# Nanobody substitutions against a Bacillota HPt domain-containing protein

Target, an HPt domain-containing protein from Bacillota: MQTFKEIFEAYGADYETTMERFMGSEETYREFLDMLFDDDNLANLGEAIESGNLDMAFEAAHTLKGVAGNMGLKRLYEAVCDMVDPLRRREQRNDYDVLYESVKTEFHEVDKLRQSLKKGERI

Starting nanobody (VHH): QVQLVESGGGLVQAGGSLRLSCAASRRLSSLMAMAWFRQAPGKEREFVAKIIIFPSYTTYGDSVKGRFTISRDKGKNTVYLQMDSLKPEDTAVYYCAAAEDINLGTGEDVMTYWGQGTQVTVSS

Predicted complex (target, then binder):
Amino acid sequence: MQTFKEIFEAYGADYETTMERFMGSEETYREFLDMLFDDDNLANLGEAIESGNLDMAFEAAHTLKGVAGNMGLKRLYEAVCDMVDPLRRREQRNDYDVLYESVKTEFHEVDKLRQSLKKGERI
Amino acid sequence: QVQLVESGGGLVQAGGSLRLSCAASRRLSSLMAMAWFRQAPGKEREFVAKIIIFPSYTTYGDSVKGRFTISRDKGKNTVYLQMDSLKPEDTAVYYCAAAEDINLGTGEDVMTYWGQGTQVTVSS
């Protein structure tokens, strides 16, 4: 059986720093993770990239960056930063779809973390 | 860089209502939280309400829970404080605050930007 802390740190996240922001409430942290997957921020980013709307793409990516950073989701945060930096400048690029695929991959890994934290225990 | 401007304060009779507004000088996609604090004469500044911008999550101080409601304009960095069933004890300067971090703590020290305050006076 693994604790929340053990699962969270095995993902590569800093438990103490993150939980301080959530007043030590693992329950509240789980609620925020669920809200992240209830919202369509990731899909909105994908639609913005496909339509070439760099303003909407930046807004969606920057929102994901803020949440990922504040929730200690290091790998997702770094993947989103790779998009946010050029999107902040509204750079025309032909690789935003590749960067978006990396973000989707890390978002899926966060979903695995979320499911593991719901179990909370090793079998 | 971010300036917060409160409005909507004034004089109101006990049992009445007021709605405060707080507008950021420009929209910032990096703001994660906005909050209201208040300071009555001779007292420490106290937490009133906080809203996390995304995901949307609200918390309230015990003395205002059930009477005050914090809300925001979707897509803008503007928040409102609806104050109902006002009491003389609600008389204070109300300050808007904002932060770039998600932090569920109610302390002043987690807020980065502050407004200049708006006076609310509740007469008996």
């Amino acid at each position: 059986m693994q604790t929340f802390k053990e699962i969270f740190e095995a993902y590569g996240a800093d438990y103490e720093t993150t939980m301080e922001r959530f007043m030590g409430s693992e329950e509240t942290y789980r609620e925020f993770l669920d809200m992240l997957f209830d919202d369509d921020n990731l899909a909105n980013l994908g639609e913005a990239i496909e339509s070439g709307n760099l303003d909407m793409a930046f807004e969606a990516a920057h929102t994901l960056k803020g949440v990922a950073g504040n929730m200690g989701l290091k790998r997702l945060y770094e993947a989103v930063c790779d998009m946010v930096d050029p999107l902040r400048r509204r750079e025309q690029r032909n690789d935003y779809d590749v960067l978006y695929e990396s973000v989707k991959t890390e978002f899926h890994e966060v979903d695995k973390l979320r499911q593991s934290l719901k179990k909370g225990e090793r079998i | 860089q971010v300036q917060l401007v409160e409005s909507g304060g004034g004089l109101v009779q006990a049992g009445g209502s007021l709605r405060l507004s707080c507008a950021a000088s420009r929209r910032l996609s990096s703001l994660m939280a906005m909050a209201w604090f208040r300071q009555a004469p001779g007292k420490e500044r106290e937490f009133v309400a906080k809203i996390i911008i995304f995901p949307s999550y609200t918390t309230y101080g015990d003395s205002v829970k059930g009477r005050f409601t914090i809300s925001r304009d979707k897509g803008k960095n503007t928040v409102y404080l609806q104050m109902d069933s006002l009491k003389p004890e609600d008389t204070a300067v109300y300050y808007c605050a904002a932060a770039e971090d998600i932090n569920l703590g109610t302390g002043e020290d987690v807020m980065t930007y502050w407004g200049q305050g708006t006076q609310v006076t509740v007469s008996s």

The site is mostly helical, with hydrophobic target residues F22, F32, M35, L36 and V67 among polar ones such as R21, D39, E59, H62 and N70. The binder's CDR1 lies by target E59 to V67, CDR2 spans F32 to V67, and CDR3 reaches R21, F32 and N70. Numbering is sequential along each chain. All structures and binding outcomes here are computed, not measured.

Each mutant is made from, and compared with, the best design so far, called the template.

## F to W at position 54, D to E at position 101

F to W at position 54 with D to E at position 101 has a roughly neutral influence on predicted binding. In CDR2, W54 trades phenylalanine's contacts with target N41 and T63 for M35, L36 and a hydrogen bond to D39. In CDR3, where D101 only grazes target N70, E101 forms a salt bridge with target R21. Despite these additions, the starting design remains the template.

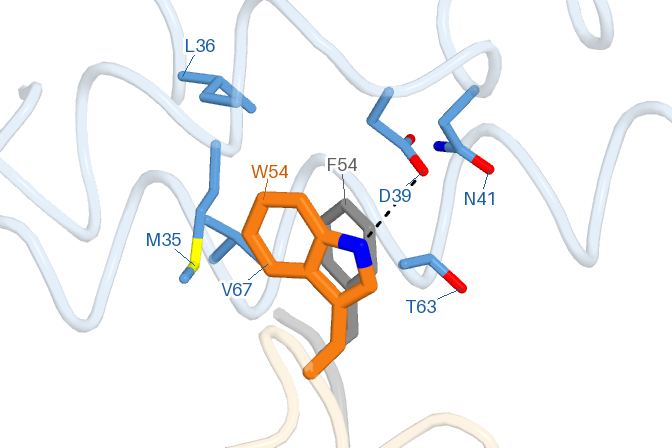
F to W at position 54 near target M35, L36, D39 and V67, with the old side chain gray, the new one orange and the target blue. Dashes in these pictures mark polar contacts in a single prediction; a bond that most other predictions lack is treated as absent in the text.

## F to W at position 54, P to N at position 55

Predicted affinity following F to W at position 54 and P to N at position 55 turns out much higher. W54 makes the same exchange of contacts and also reaches target F32. N55, like proline, rests against target F32 and M35. Since W54 brings no net gain in the previous pairing, N55 may matter, perhaps by freeing the loop's backbone. This mutant becomes the template.

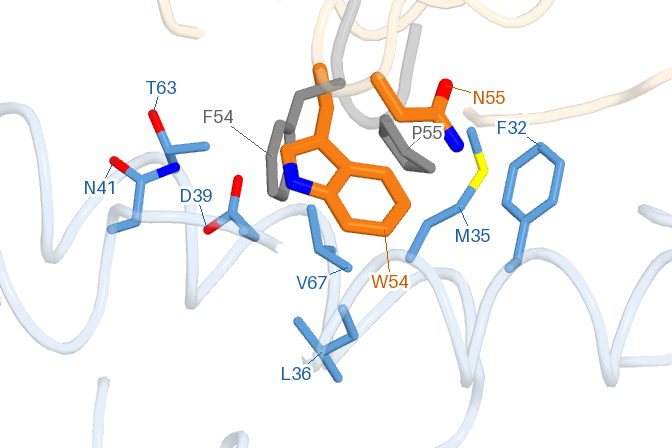
F to W at position 54 and P to N at position 55, with target F32, M35, L36 and D39.

## M to W at position 32, W to V at position 54

The binder bearing M to W at position 32 and W to V at position 54 is predicted to engage the target far less tightly than the template. No reliable pose emerges. Tryptophan may crowd target G66, where the binder's M32 sits, while valine is probably too short to replace W54.

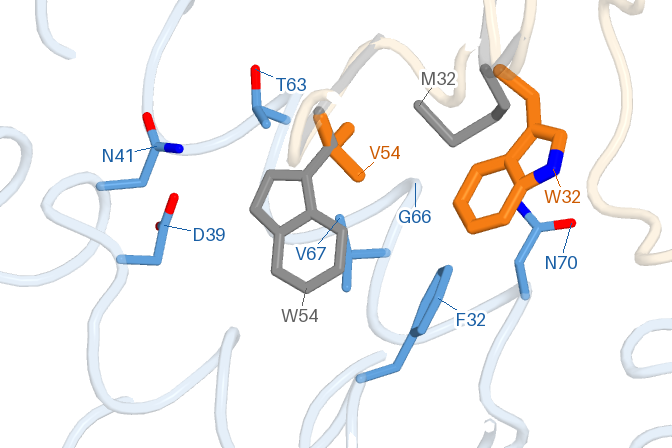
M to W at position 32 and W to V at position 54, overlaid on the template's pose near target F32, G66 and V67.

## S to D at position 30, W to I at position 54

Introducing S to D at position 30 and W to I at position 54 greatly impairs modelled binding. D30, like serine, only brushes target H62. I54 keeps target V67 but loses F32, M35, L36 and D39, suggesting that this spot needs a broader side chain.

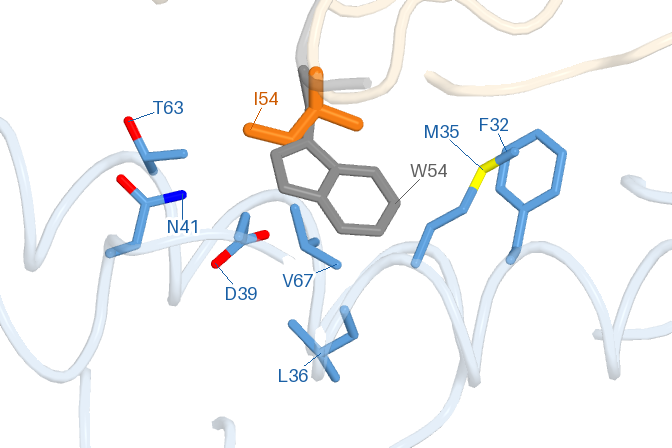
W to I at position 54, with target F32, M35, L36, D39 and V67.

## W to F at position 54, D to E at position 101

The mutant with W to F at position 54 and D to E at position 101 is predicted to bind more tightly than the template. F54 holds target F32, L36, D39 and V67, giving up M35 and the hydrogen bond. E101 merely skims target N70, with no salt bridge this time. In CDR1, S29 gains packing against target E59 and H62, and M32 against target T63. The binder may seat better, though neither substitution can be credited alone. This mutant becomes the template.

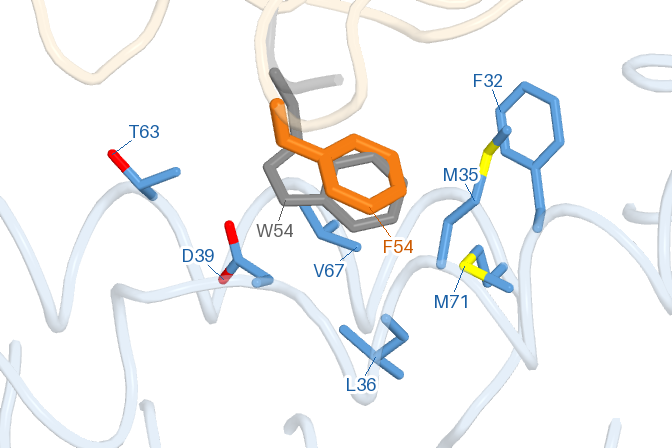
W to F at position 54, with target F32, L36, D39 and V67.

## M to L at position 32, I to N at position 102

M to L at position 32 with I to N at position 102 strongly disfavors predicted binding. The complex has no dependable pose. In the template, the binder's M32 lies along target T63, G66 and V67, and I102 covers target F32 and N70. Branched leucine may fit poorly, and asparagine removes hydrophobic cover.

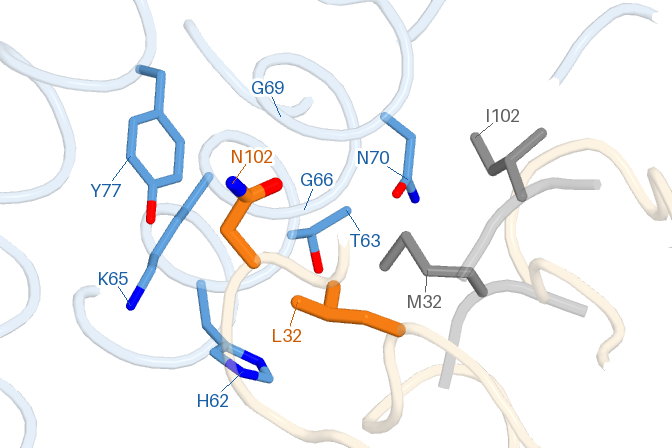
M to L at position 32 and I to N at position 102, with target T63, G66 and N70.

## F to M at position 54, I to Y at position 102

Computed affinity following F to M at position 54 and I to Y at position 102 is much lower. The binder's placement becomes uncertain. Both original residues contact target F32; methionine lacks the flat ring of F54, and tyrosine may be too bulky for the space I102 fills.

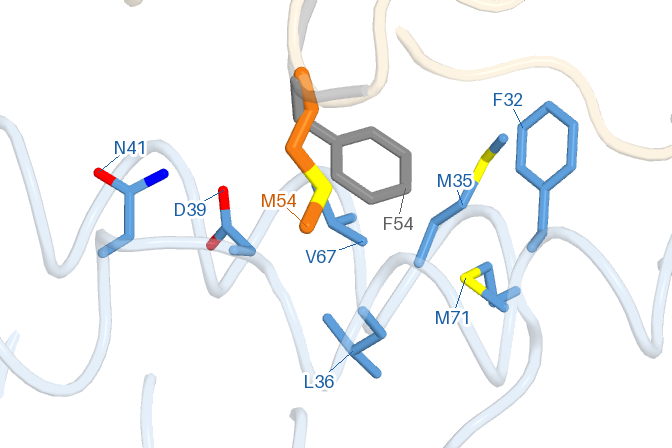
F to M at position 54, overlaid on the template's pose near target F32, L36 and V67.

## Y to G at position 57, N to S at position 103

With Y to G at position 57 and N to S at position 103, the binder is expected to engage far less tightly than the template. No convincing pose is found. Glycine deletes a CDR2 ring that leans on target T28 and F32, a likelier cause than replacing N103, which hardly meets target R21.

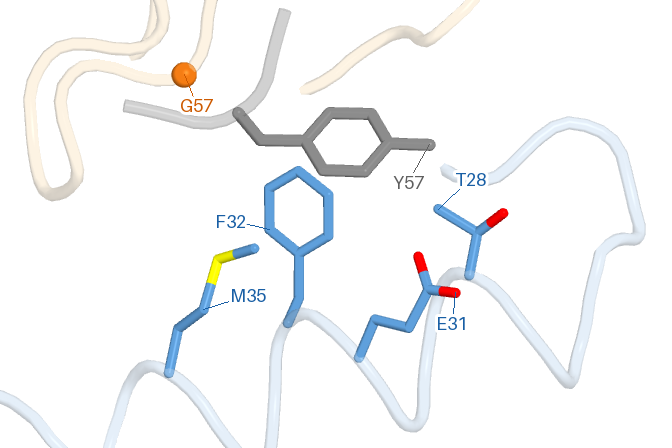
Y to G at position 57, with target T28, E31, F32 and M35.

## S to N at position 29, M to N at position 32

Introducing S to N at position 29 and M to N at position 32 severely impairs predicted binding. N29 hydrogen-bonds to target E59 but loses serine's packing and its hydrogen bond to target H62. N32 only grazes target G66 and N70, and CDR2 contacts thin too. The new polar bonds apparently cannot replace the lost packing.

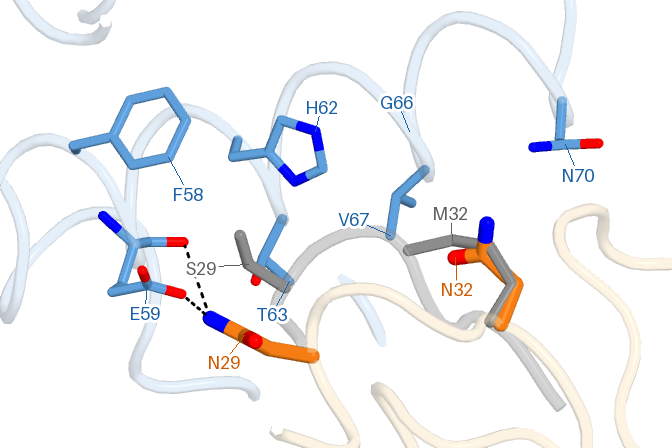
S to N at position 29 and M to N at position 32, with target E59, H62, T63 and G66.

## E to R at position 100, I to L at position 102

The mutant with E to R at position 100 and I to L at position 102 is modelled to bind less tightly than the template. R100 loses glutamate's faint contact with target N70. L102 keeps isoleucine's contacts and adds target F22. Further away, S29 lets go of target H62 and bonds to E59 instead, which may contribute to the decline.

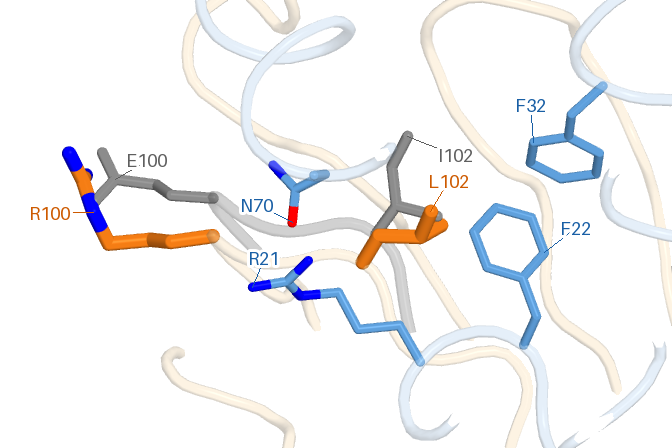
E to R at position 100 and I to L at position 102, with target R21, F22, F32 and N70.

## E to D at position 100, N to S at position 103

E to D at position 100 with N to S at position 103 disfavors computed binding. Before and after, these residues only brush target N70 and R21, respectively. The effect may be indirect, since binder M32, F54 and L104 lose target T63, D39 and F32, respectively.

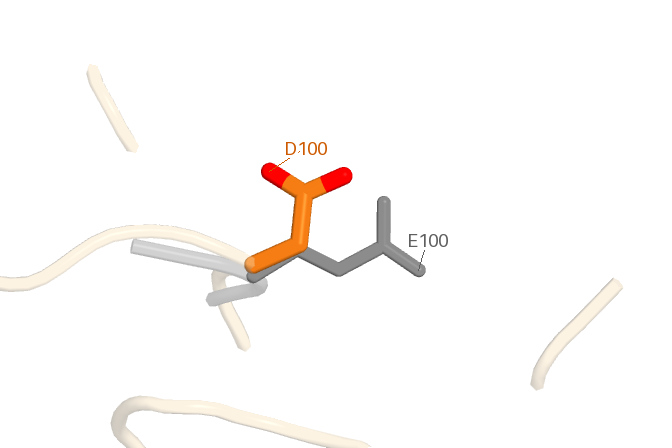
E to D at position 100, with no target residue close enough to draw.

## S to R at position 29, I to Q at position 102

Predicted affinity following S to R at position 29 and I to Q at position 102 falls sharply. R29 touches target E59 but loses H62, while Q102 loses target F32 and the backbone hydrogen bond to N70. The pose shifts, plausibly because both CDR1 and CDR3 lose a hold.

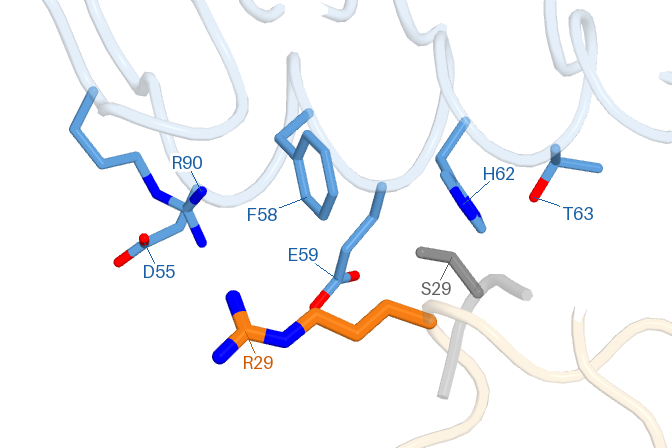
S to R at position 29, with target F58, E59 and H62.

## S to D at position 30, I to V at position 52

The binder bearing S to D at position 30 and I to V at position 52 is predicted to engage less tightly than the template. D30 sits more firmly against target H62, and V52 still meets target F32. However, binder M32, F54 and N55 lose target T63, D39 and F32, respectively, suggesting a looser fit.

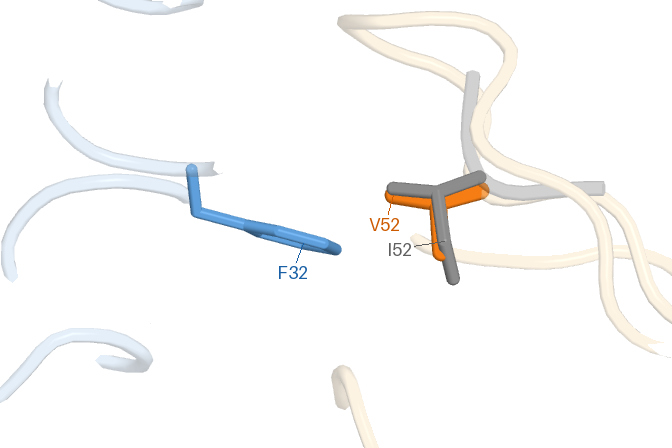
I to V at position 52, with target F32.

## I to E at position 102, N to E at position 103

Introducing I to E at position 102 and N to E at position 103 greatly impairs modelled binding. No pose is trustworthy. Although target R21 is near position 103, replacing I102 with a charge beside target F32 is probably costly.

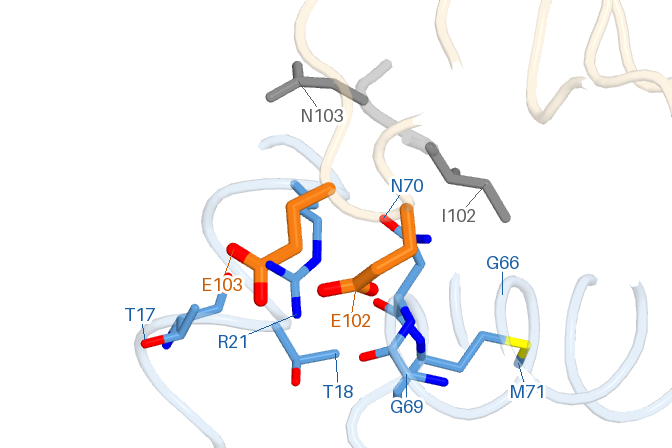
I to E at position 102 and N to E at position 103, overlaid on the template's pose near target R21 and N70.

## N to S at position 55, N to S at position 103

The mutant with N to S at positions 55 and 103 is expected to bind far less tightly than the template. S55 keeps target F32 but loses M35, and S103 stays marginal at target R21. Binder L104 loses target F32, while F54 picks up M35. These modest shifts do not fully explain the drop.

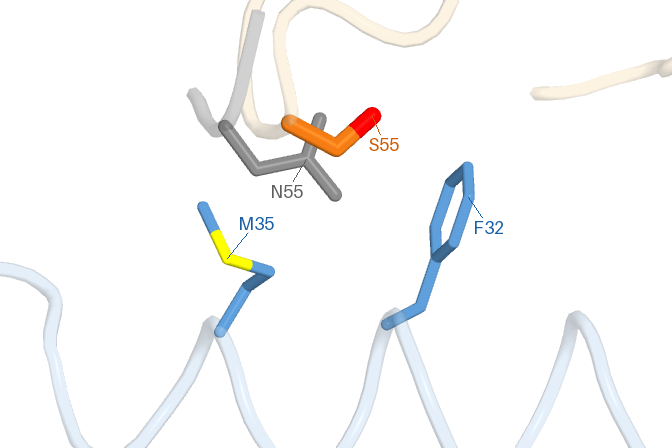
N to S at position 55, with target F32 and M35.

## Y to G at position 57, E to V at position 100

Y to G at position 57 with E to V at position 100 strongly disfavors predicted binding. The pose is again unresolved. E100 scarcely meets target N70, so losing the Y57 ring from target T28 and F32 is the likelier cause.

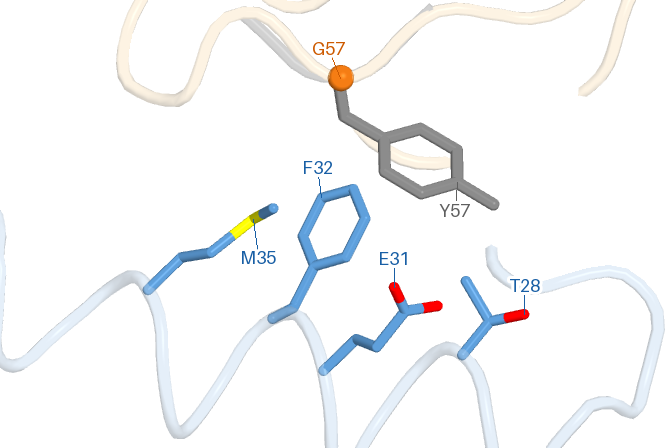
Y to G at position 57, overlaid on the template's pose near target T28 and F32.

## The final design and what the target wants

The best design carries P to N at position 55 and D to E at position 101, with F54 restored. It is predicted to bind far better than the start, with a confidently modelled interface.

Final sequence: QVQLVESGGGLVQAGGSLRLSCAASRRLSSLMAMAWFRQAPGKEREFVAKIIIFNSYTTYGDSVKGRFTISRDKGKNTVYLQMDSLKPEDTAVYYCAAAEEINLGTGEDVMTYWGQGTQVTVSS

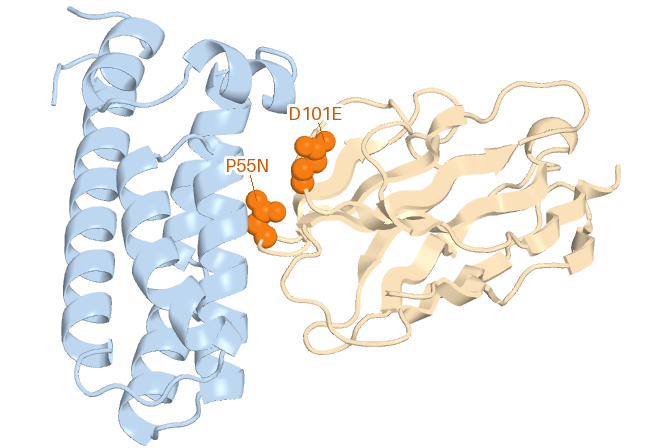
The final complex, with the target pale blue, the binder pale orange, and the side chains changed at positions 55 and 101 as orange spheres.

The predictions favor surrounding target F32 with binder I52, F54, N55, Y57, I102 and L104. Position 54 suits an aromatic ring reaching target L36 and V67, position 55 asparagine, position 57 tyrosine, and position 102 a medium-sized hydrophobic side chain. CDR3 also makes backbone hydrogen bonds to target R21 and N70. In CDR1, the predictions favor small S29 bonded to target H62, and flexible M32 along target T63, G66 and V67.

Because substitutions come in pairs, individual preferences are inferences. The predictions argue against nonaromatic residues at binder position 54, glycine at 57, polar or bulky residues at 102, and replacing S29 or M32. An extra hydrogen bond or salt bridge does not reliably improve predicted binding, especially where packing is lost.